User: The target is an acylphosphatase from Paramecium, and the binder is a nanobody of 123 residues.

Target: MIKKYFSFDFQVIGKVQGVFFRKFTKEQGTNLGLVGWVENQKDGSVKGVAQGDQKKCEEMIHWLSNVGSPKSKIEKMIKTNEREIDKLQYKDFSVRDDKKQK

Starting nanobody: QVQLVESGGGLVQAGGSLRLSCAASGRISSNYAMGWFRQAPGKERESVAAITLRFGTTHYADSVKGRFTISRDNSKNTVYLQMNSLKPEDTAVYYCAAGRHLGFGRAEYADYWGQGTQVTVSS

Co-folded model of the target and the binder:
């Protein structure tokens, strides 16, 4: 049997910075057995990638759309780049800082 | 306004079983988790088990894994804690709790608490 994983990209729009959203996203992703990353964006949104079991990805999608961190207010969650993958591309679920380019 | 009502506590001999129930009276969002905490005399309240209402994802404290099972009844906003192979150290007041972020097993994220039900396990 070949185990298949799912991957999706996300962008969460609303009051999602300065409310521990990345911390809770990492904790939620980790608790679901997912891997990936989450990062603040300069436009005020939060973006990332989540990968793992399909049913756990569905639960993560719902959480990112409807629940979020305790003090967040989610206005919209944009889900993109949904695909089946053969192997996980990350070792854990991590928080990334947005680094300035020069 | 939500009220949580526990039932099923009591006295049982070590090795025995009990089933706790917690029913929510009033509307509770399917985005919530529900769970059980316990507090023995002289100890801090500790997480026991939690379940998310929409997806049924469970979490257990290490001390109860393999002995306790949390489950839910989606249609009734009711959760159950099946406690098997009970030990004297399981003796405590068991509290039902509900909250949007309770799946992390932290009491500070409980939005609602029950009044508690006593479980006593005799040797």
């Amino acid at each position: 049997m070949i185990k298949k994983y799912f991957s999706f990209d996300f962008q969460v729009i609303g009051k999602v910075q300065g409310v521990f959203f990345r911390k809770f996203t990492k904790e939620q992703g980790t608790n679901l057995g997912l891997v990936g990353w989450v990062e603040n964006q300069k436009d005020g949104s939060v973006k990332g990638v989540a990968q793992g079991d399909q049913k756990k990805c569905e639960e993560m999608i719902h959480w990112l759309s409807n629940v979020g961190s305790p003090k967040s207010k989610i206005e919209k969650m944009i889900k993109t780049n949904e695909r089946e993958i053969d192997k996980l591309q990350y070792k854990d679920f991590s928080v990334r800082d947005d680094k300035k380019q020069k | 306004q939500v009220q949580l009502v526990e039932s099923g506590g009591g006295l049982v001999q070590a090795g025995g079983s009990l089933r706790l129930s917690c029913a929510a009276s009033g509307r509770i969002s399917s985005n919530y988790a529900m769970g059980w905490f316990r507090q023995a005399p002289g100890k801090e309240r500790e997480s026991v088990a939690a379940i998310t209402l929409r997806f049924g994802t469970t979490h257990y404290a290490d001390s109860v894994k393999g002995r306790f099972t949390i489950s839910r009844d989606n249609s009734k906003n009711t959760v159950y804690l099946q406690m098997n192979s009970l030990k004297p150290e399981d003796t405590a007041v068991y509290y039902c709790a509900a909250g949007r972020h309770l799946g992390f097993g932290r009491a500070e994220y409980a939005d609602y608490w029950g009044q508690g039900t006593q479980v006593t396990v005799s040797s």

What is the site like?

Reply: It spans two helical stretches of the target and an adjoining loop. One stretch carries F24, E27 and Q28, the other E58, E59, H62 and W63, and the loop runs from G68 to P70. Numbering is sequential along each chain, not by an antibody scheme. All structures and outcomes here are model predictions, untested by experiment.

User: What does F to N at position 55, in the nanobody's CDR2, do?

Reply: The mutant is far less likely to bind, by the model. F55 lies against target E58, E59 and H62, whereas with asparagine the nanobody has no reliable placement. A small amide probably cannot cover the surface that the ring does.

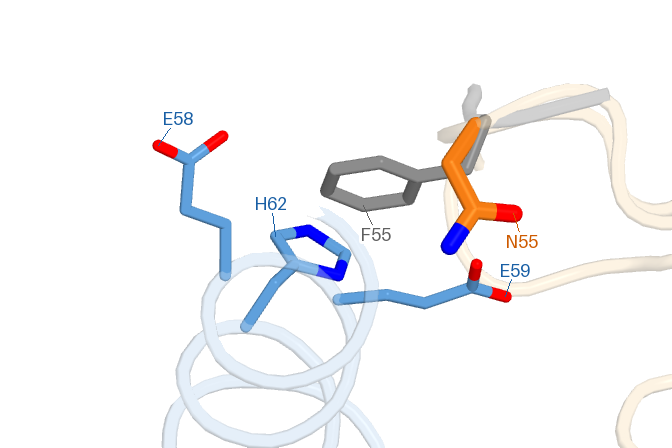
F to N at position 55, overlaid on the earlier pose near target E58, E59 and H62, with the old side chain gray, the new orange and target residues blue. In every panel, a dashed line is a polar contact in that particular model; the text goes by what most predictions agree on, which may be fewer bonds.

User: And R to Y at position 54 together with R to V at position 100?

Reply: The pair comes out far behind in the prediction. R54 in CDR2 rests against target H62 and hydrogen-bonds to it, while R100 in CDR3 hydrogen-bonds to the backbone of target N66. The mutant's placement is uncertain, and either substitution could be responsible.

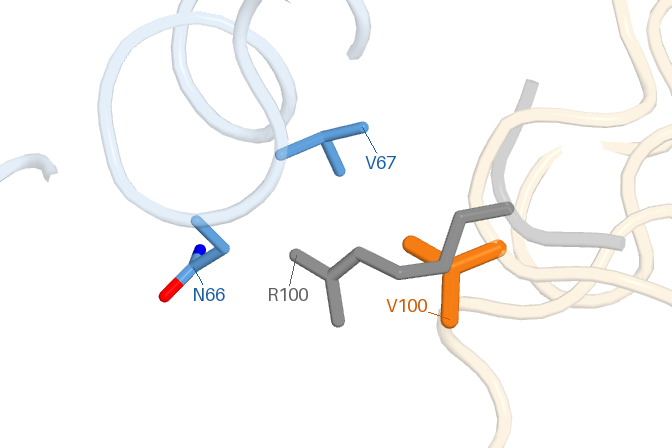
R to V at position 100, with target N66 and V67.

User: What about R to F at position 100 alone?

Reply: The modelled interaction gets much weaker, with no dependable pose. A phenyl ring cannot donate arginine's hydrogen bond to the backbone of target N66, which may explain the loss.

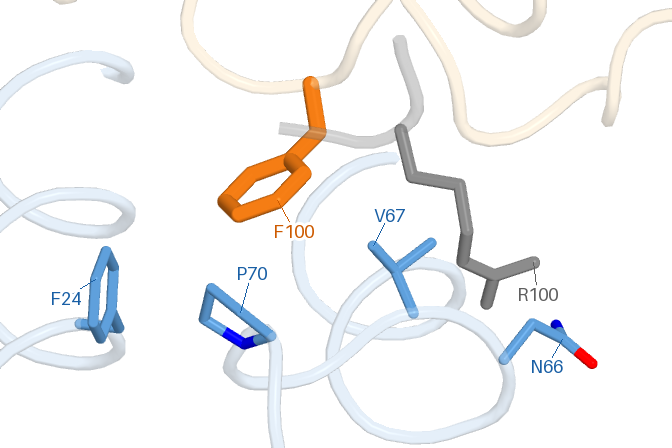
R to F at position 100, overlaid on the earlier pose beside target F24, N66, V67 and P70.

User: How does R to N at position 54 fare?

Reply: It comes out behind in the prediction. Asparagine keeps a hydrogen bond to target H62 but loses arginine's packing against it, suggesting that the long side chain contributes something beyond its polar tip.

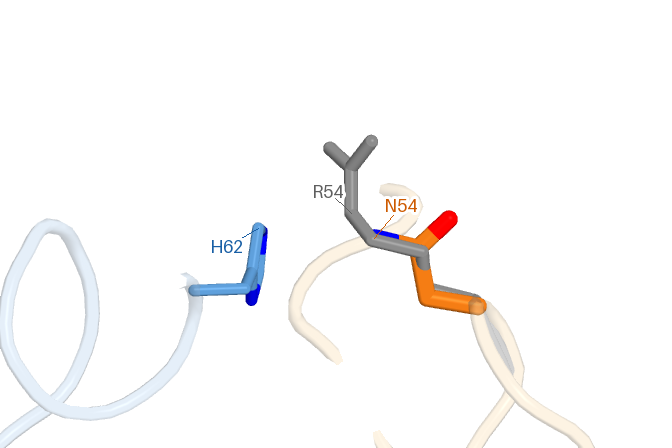
R to N at position 54, with target H62.

User: And Y to M at position 109, in CDR3?

Reply: By the model, this mutant is less likely to bind. Y109 sits against target F24 and P70, while methionine leaves the pose unresolved. Its flexible chain may fit those rings less well. The starting design remains the running best.

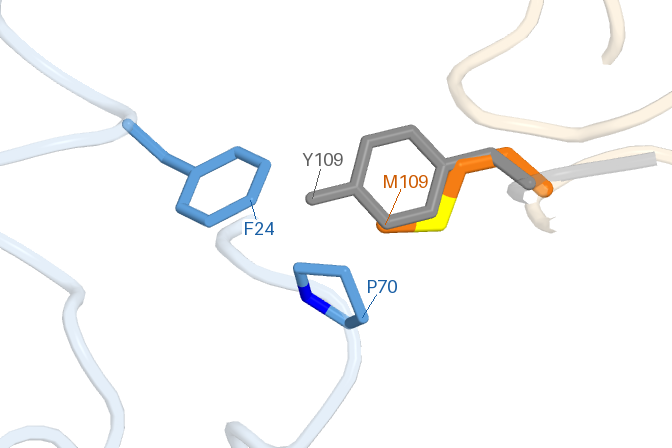
Y to M at position 109, with target F24 and P70.

User: What happens with H to L at position 59 plus G to I at position 103?

Reply: This mutant comes out ahead in the prediction and becomes the running best, so both substitutions carry forward. Neither original residue has a steady target contact. Now L59 in CDR2 grazes target N31, and I103 in CDR3 brushes target Q28. Elsewhere, binder T57 gains packing against target L32, and binder F104 against target W63. The benefit may be partly indirect, and neither substitution can be credited alone.

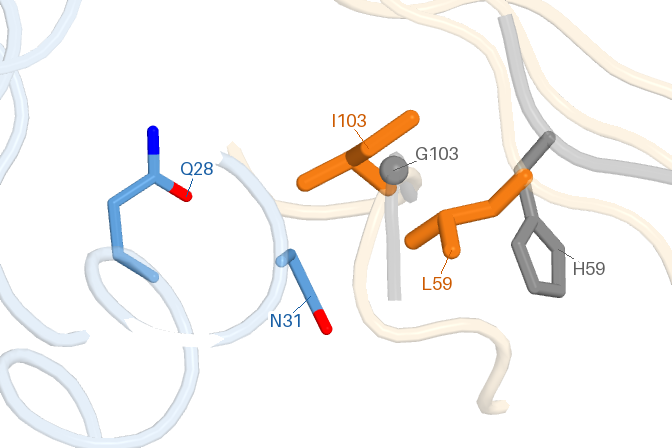
G to I at position 103 and H to L at position 59, with target Q28 and N31.

User: From there, what about L to M at position 59 with Y to Q at position 109?

Reply: The modelled interaction becomes much weaker. The light contact of L59 with target N31 and the packing of Y109 against target F24 and P70 give way to an uncertain pose. Polar glutamine may suit that nonpolar patch poorly, but its effect cannot be separated from methionine's.

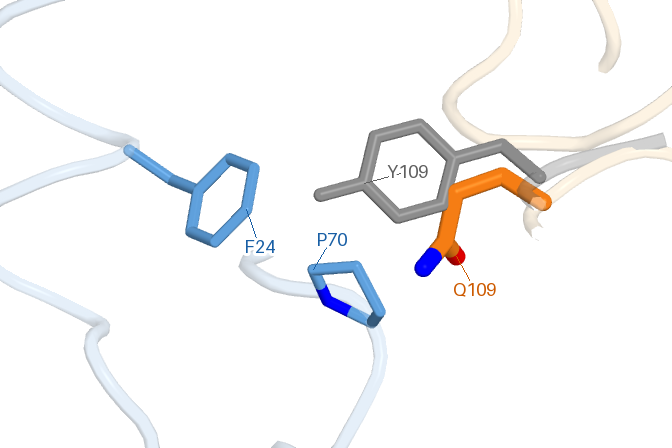
Y to Q at position 109, overlaid on the earlier pose near target F24 and P70.

User: What does F to N at position 55 do on this running best?

Reply: It again falls far behind in the prediction. Without the ring against target E58, E59 and H62, the model cannot settle on a placement. The same result in two backgrounds suggests that F55 is an anchor.

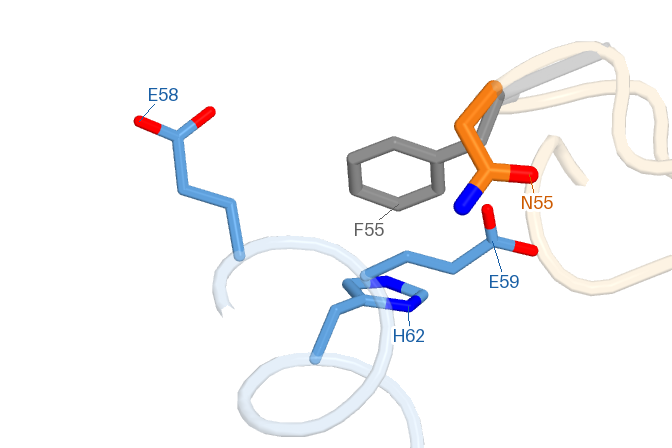
F to N at position 55, overlaid on the earlier pose beside target E58, E59 and H62.

User: And F to T at position 104, in CDR3?

Reply: Binding is much less likely, by the model. F104 reaches across target F24, E27, Q28 and W63, touching both helical stretches. Threonine is probably too short to bridge them, and the mutant has no trustworthy pose.

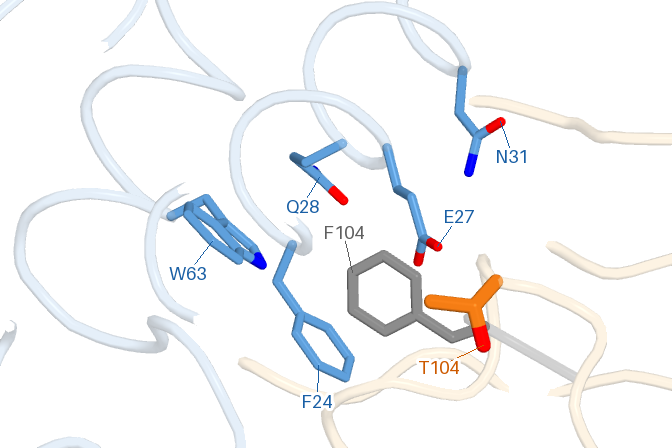
F to T at position 104, with target F24, E27, Q28, N31 and W63.

User: How about R to F at position 54?

Reply: The prediction puts it far behind. Arginine leans against target H62, whereas phenylalanine finds no lasting contact, and binder T57 also loses its packing against target L32. A rigid ring apparently cannot reach where the flexible chain does.

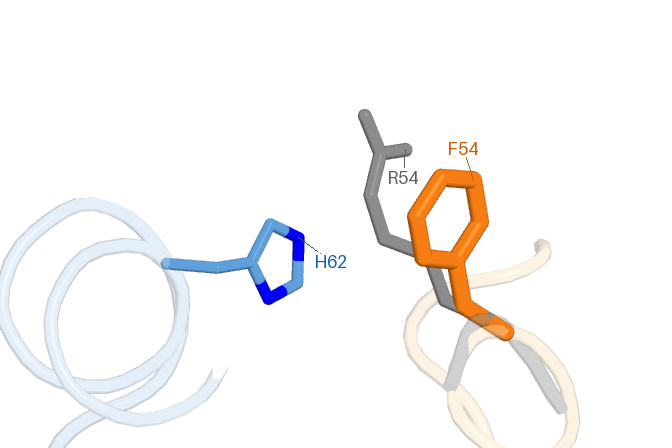
R to F at position 54, with target H62.

User: What does T to H at position 57, in CDR2, do?

Reply: It makes the modelled interaction much weaker. Threonine nestles against target L32 and hydrogen-bonds to target E59. Histidine only skims target N31, L32 and E59, so this spot seems to suit a compact side chain with a hydroxyl for the carboxylate.

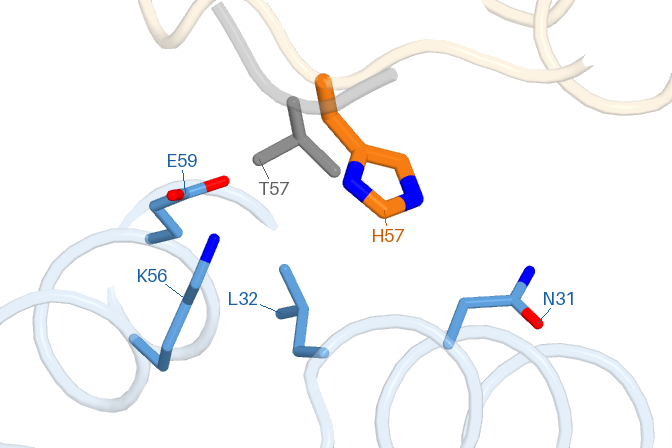
T to H at position 57, with target N31, L32, K56 and E59.

User: And F to N at position 104?

Reply: This mutant lands far behind in the prediction. Asparagine makes a hydrogen bond to target E27 but gives up the ring's packing across target F24, E27, Q28 and W63. Binder R100 also loses its bond to the backbone of target N66. The new polar contact appears to be poor compensation.

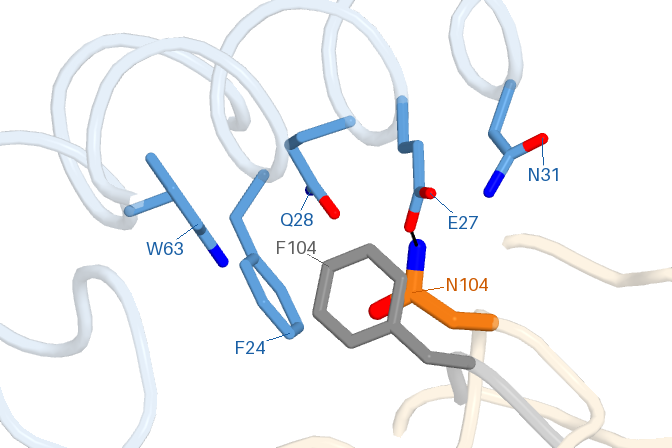
F to N at position 104, with target F24, E27, Q28, N31 and W63.

User: What about R to K at position 54 combined with F to R at position 104?

Reply: The model rates the pair far less likely to bind. Previously R54 meets target H62 and F104 spans target F24, E27, Q28 and W63; afterwards no placement is reliable. The other mutants at 104 make the lost ring a plausible cause, though this pair does not isolate it.

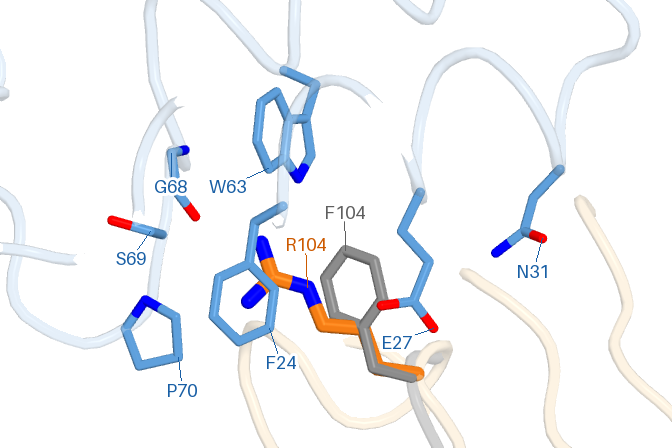
F to R at position 104, overlaid on the earlier pose among target F24, E27, N31, W63, G68, S69 and P70.

User: How does N to L at position 31, in the nanobody's CDR1, fare?

Reply: The modelled interaction gets much stronger, and this mutant becomes the running best. Binder N31 hydrogen-bonds to target H62, yet leucine has no steady target contact. Instead its neighbor Y32 gains hydrogen bonds to target Q28 and E59, plus packing against E59.

Some contacts disappear: binder T57 with target L32, binder F104 with target F24, and the hydrogen bond from binder H101 to the backbone of target G68. Leucine may act indirectly, letting the loops settle in a way that favors Y32.

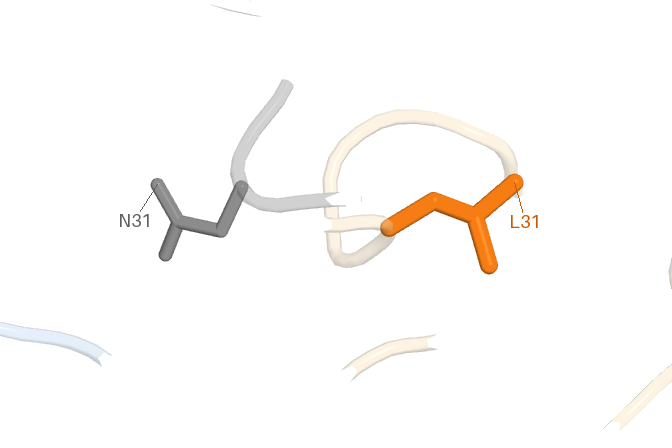
N to L at position 31, with the old binder overlaid on the new pose and no target residue near enough to draw.

User: And Y to L at position 109?

Reply: It comes out ahead in the prediction and joins the running best. Leucine keeps the contact with target F24 but drops the one with P70. Binder H101 regains its bond to the backbone of target G68, and binder R106 gains packing against F24. Since methionine falls behind here, albeit in an earlier background, hydrophobicity alone is an unlikely explanation. Leucine's compact, branched shape may give CDR3 room to adjust.

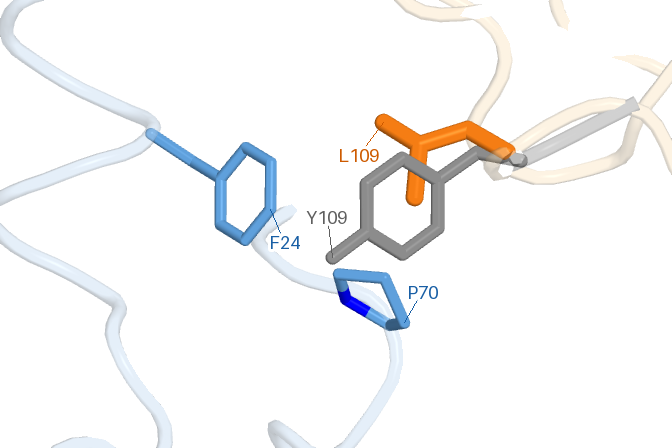
Y to L at position 109, with target F24 and P70.

User: What about Y to P at position 32 with I to D at position 103?

Reply: By the model, binding becomes far less likely. Y32 hydrogen-bonds to target Q28 and E59 and lies against E59, H62, W63 and V67, while I103 rests on target E27. The mutant cannot be placed with confidence. Proline removes the aromatic ring and hydroxyl, and aspartate could repel E27, so either or both may be responsible.

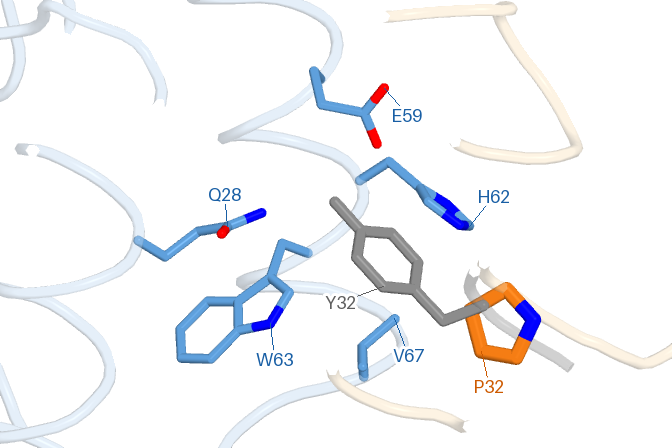
Y to P at position 32, overlaid on the earlier pose near target Q28, E59, H62, W63 and V67.

User: And I to F at position 103?

Reply: That mutant trails far behind in the prediction. Isoleucine's contact with target E27 goes, and phenylalanine forms no steady replacement. Binder T57 and R106 lose their packing against target E59 and E27 respectively, and the backbone of binder F104 loses a hydrogen bond to target N31. The larger ring may displace the loop.

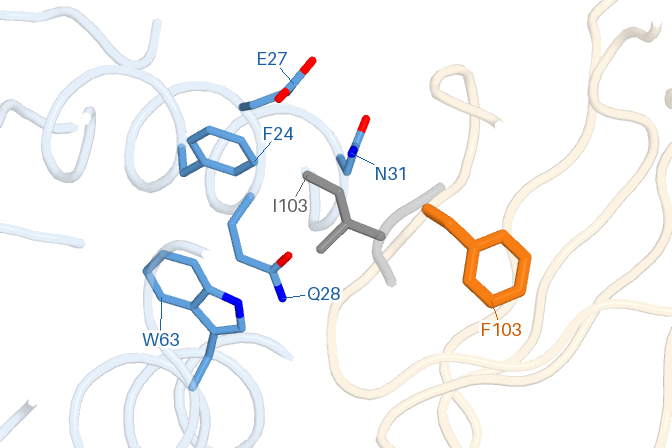
I to F at position 103, with target F24, E27, Q28, N31 and W63.

User: What does R to K at position 54 do alone?

Reply: The modelled interaction is about the same, so the running best keeps arginine. Lysine lies against target H62 just as arginine does, although binder H101 loses its bond to the backbone of target G68. Either long, flexible, positive side chain seems to serve.

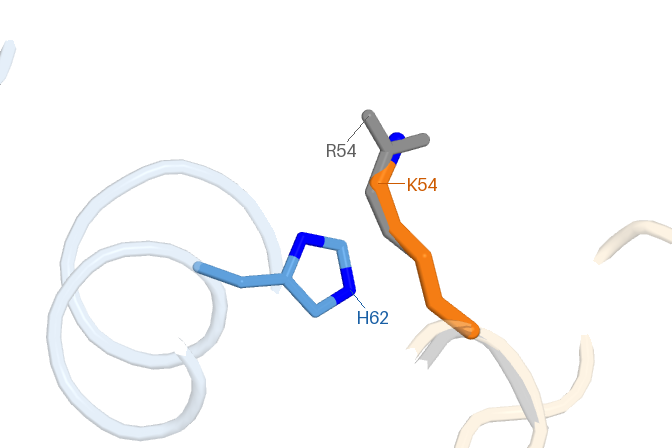
R to K at position 54, with target H62.

User: Which design is best overall?

Reply: It combines N to L at position 31, H to L at position 59, G to I at position 103 and Y to L at position 109. It comes out far ahead of the start in the prediction, with a confidently modelled interface.

Its sequence is: QVQLVESGGGLVQAGGSLRLSCAASGRISSLYAMGWFRQAPGKERESVAAITLRFGTTLYADSVKGRFTISRDNSKNTVYLQMNSLKPEDTAVYYCAAGRHLIFGRAELADYWGQGTQVTVSS

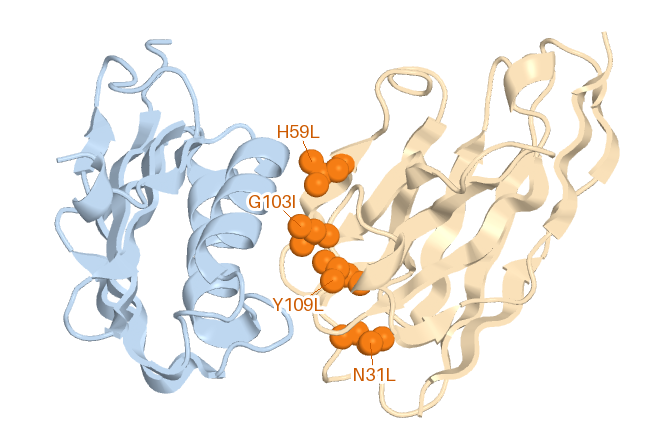
The whole final complex, with the target pale blue, the binder pale orange and side chains that differ from the start as orange spheres.

User: So what does this target want from a binder?

Reply: Around target E59 and H62, the predictions favor aromatic packing supported by hydrogen bonds. Binder Y32 and F55 supply the rings, and Y32, T52 and T57 all bond to E59. Position 54 does best with arginine or lysine against H62.

Along the other helical stretch, they favor branched aliphatic residues: binder I103 against target E27, L109 against target F24 and L59 against target N31, though L59 is never assessed alone. Binder R106 forms a salt bridge with E27 despite the like charge of nearby target K23, and binder H101 holds the target loop at G68 and P70. Leucine is preferred to asparagine at binder position 31, apparently through its effect on Y32.

The predictions also favor keeping binder R100 and F104, with the caveat that their mutants predate the rearranged interface, in which F104 contributes a backbone hydrogen bond. They argue against small polar replacements for the rings at 55 and 104, and against phenylalanine at 54, 100 or 103 or histidine at 57.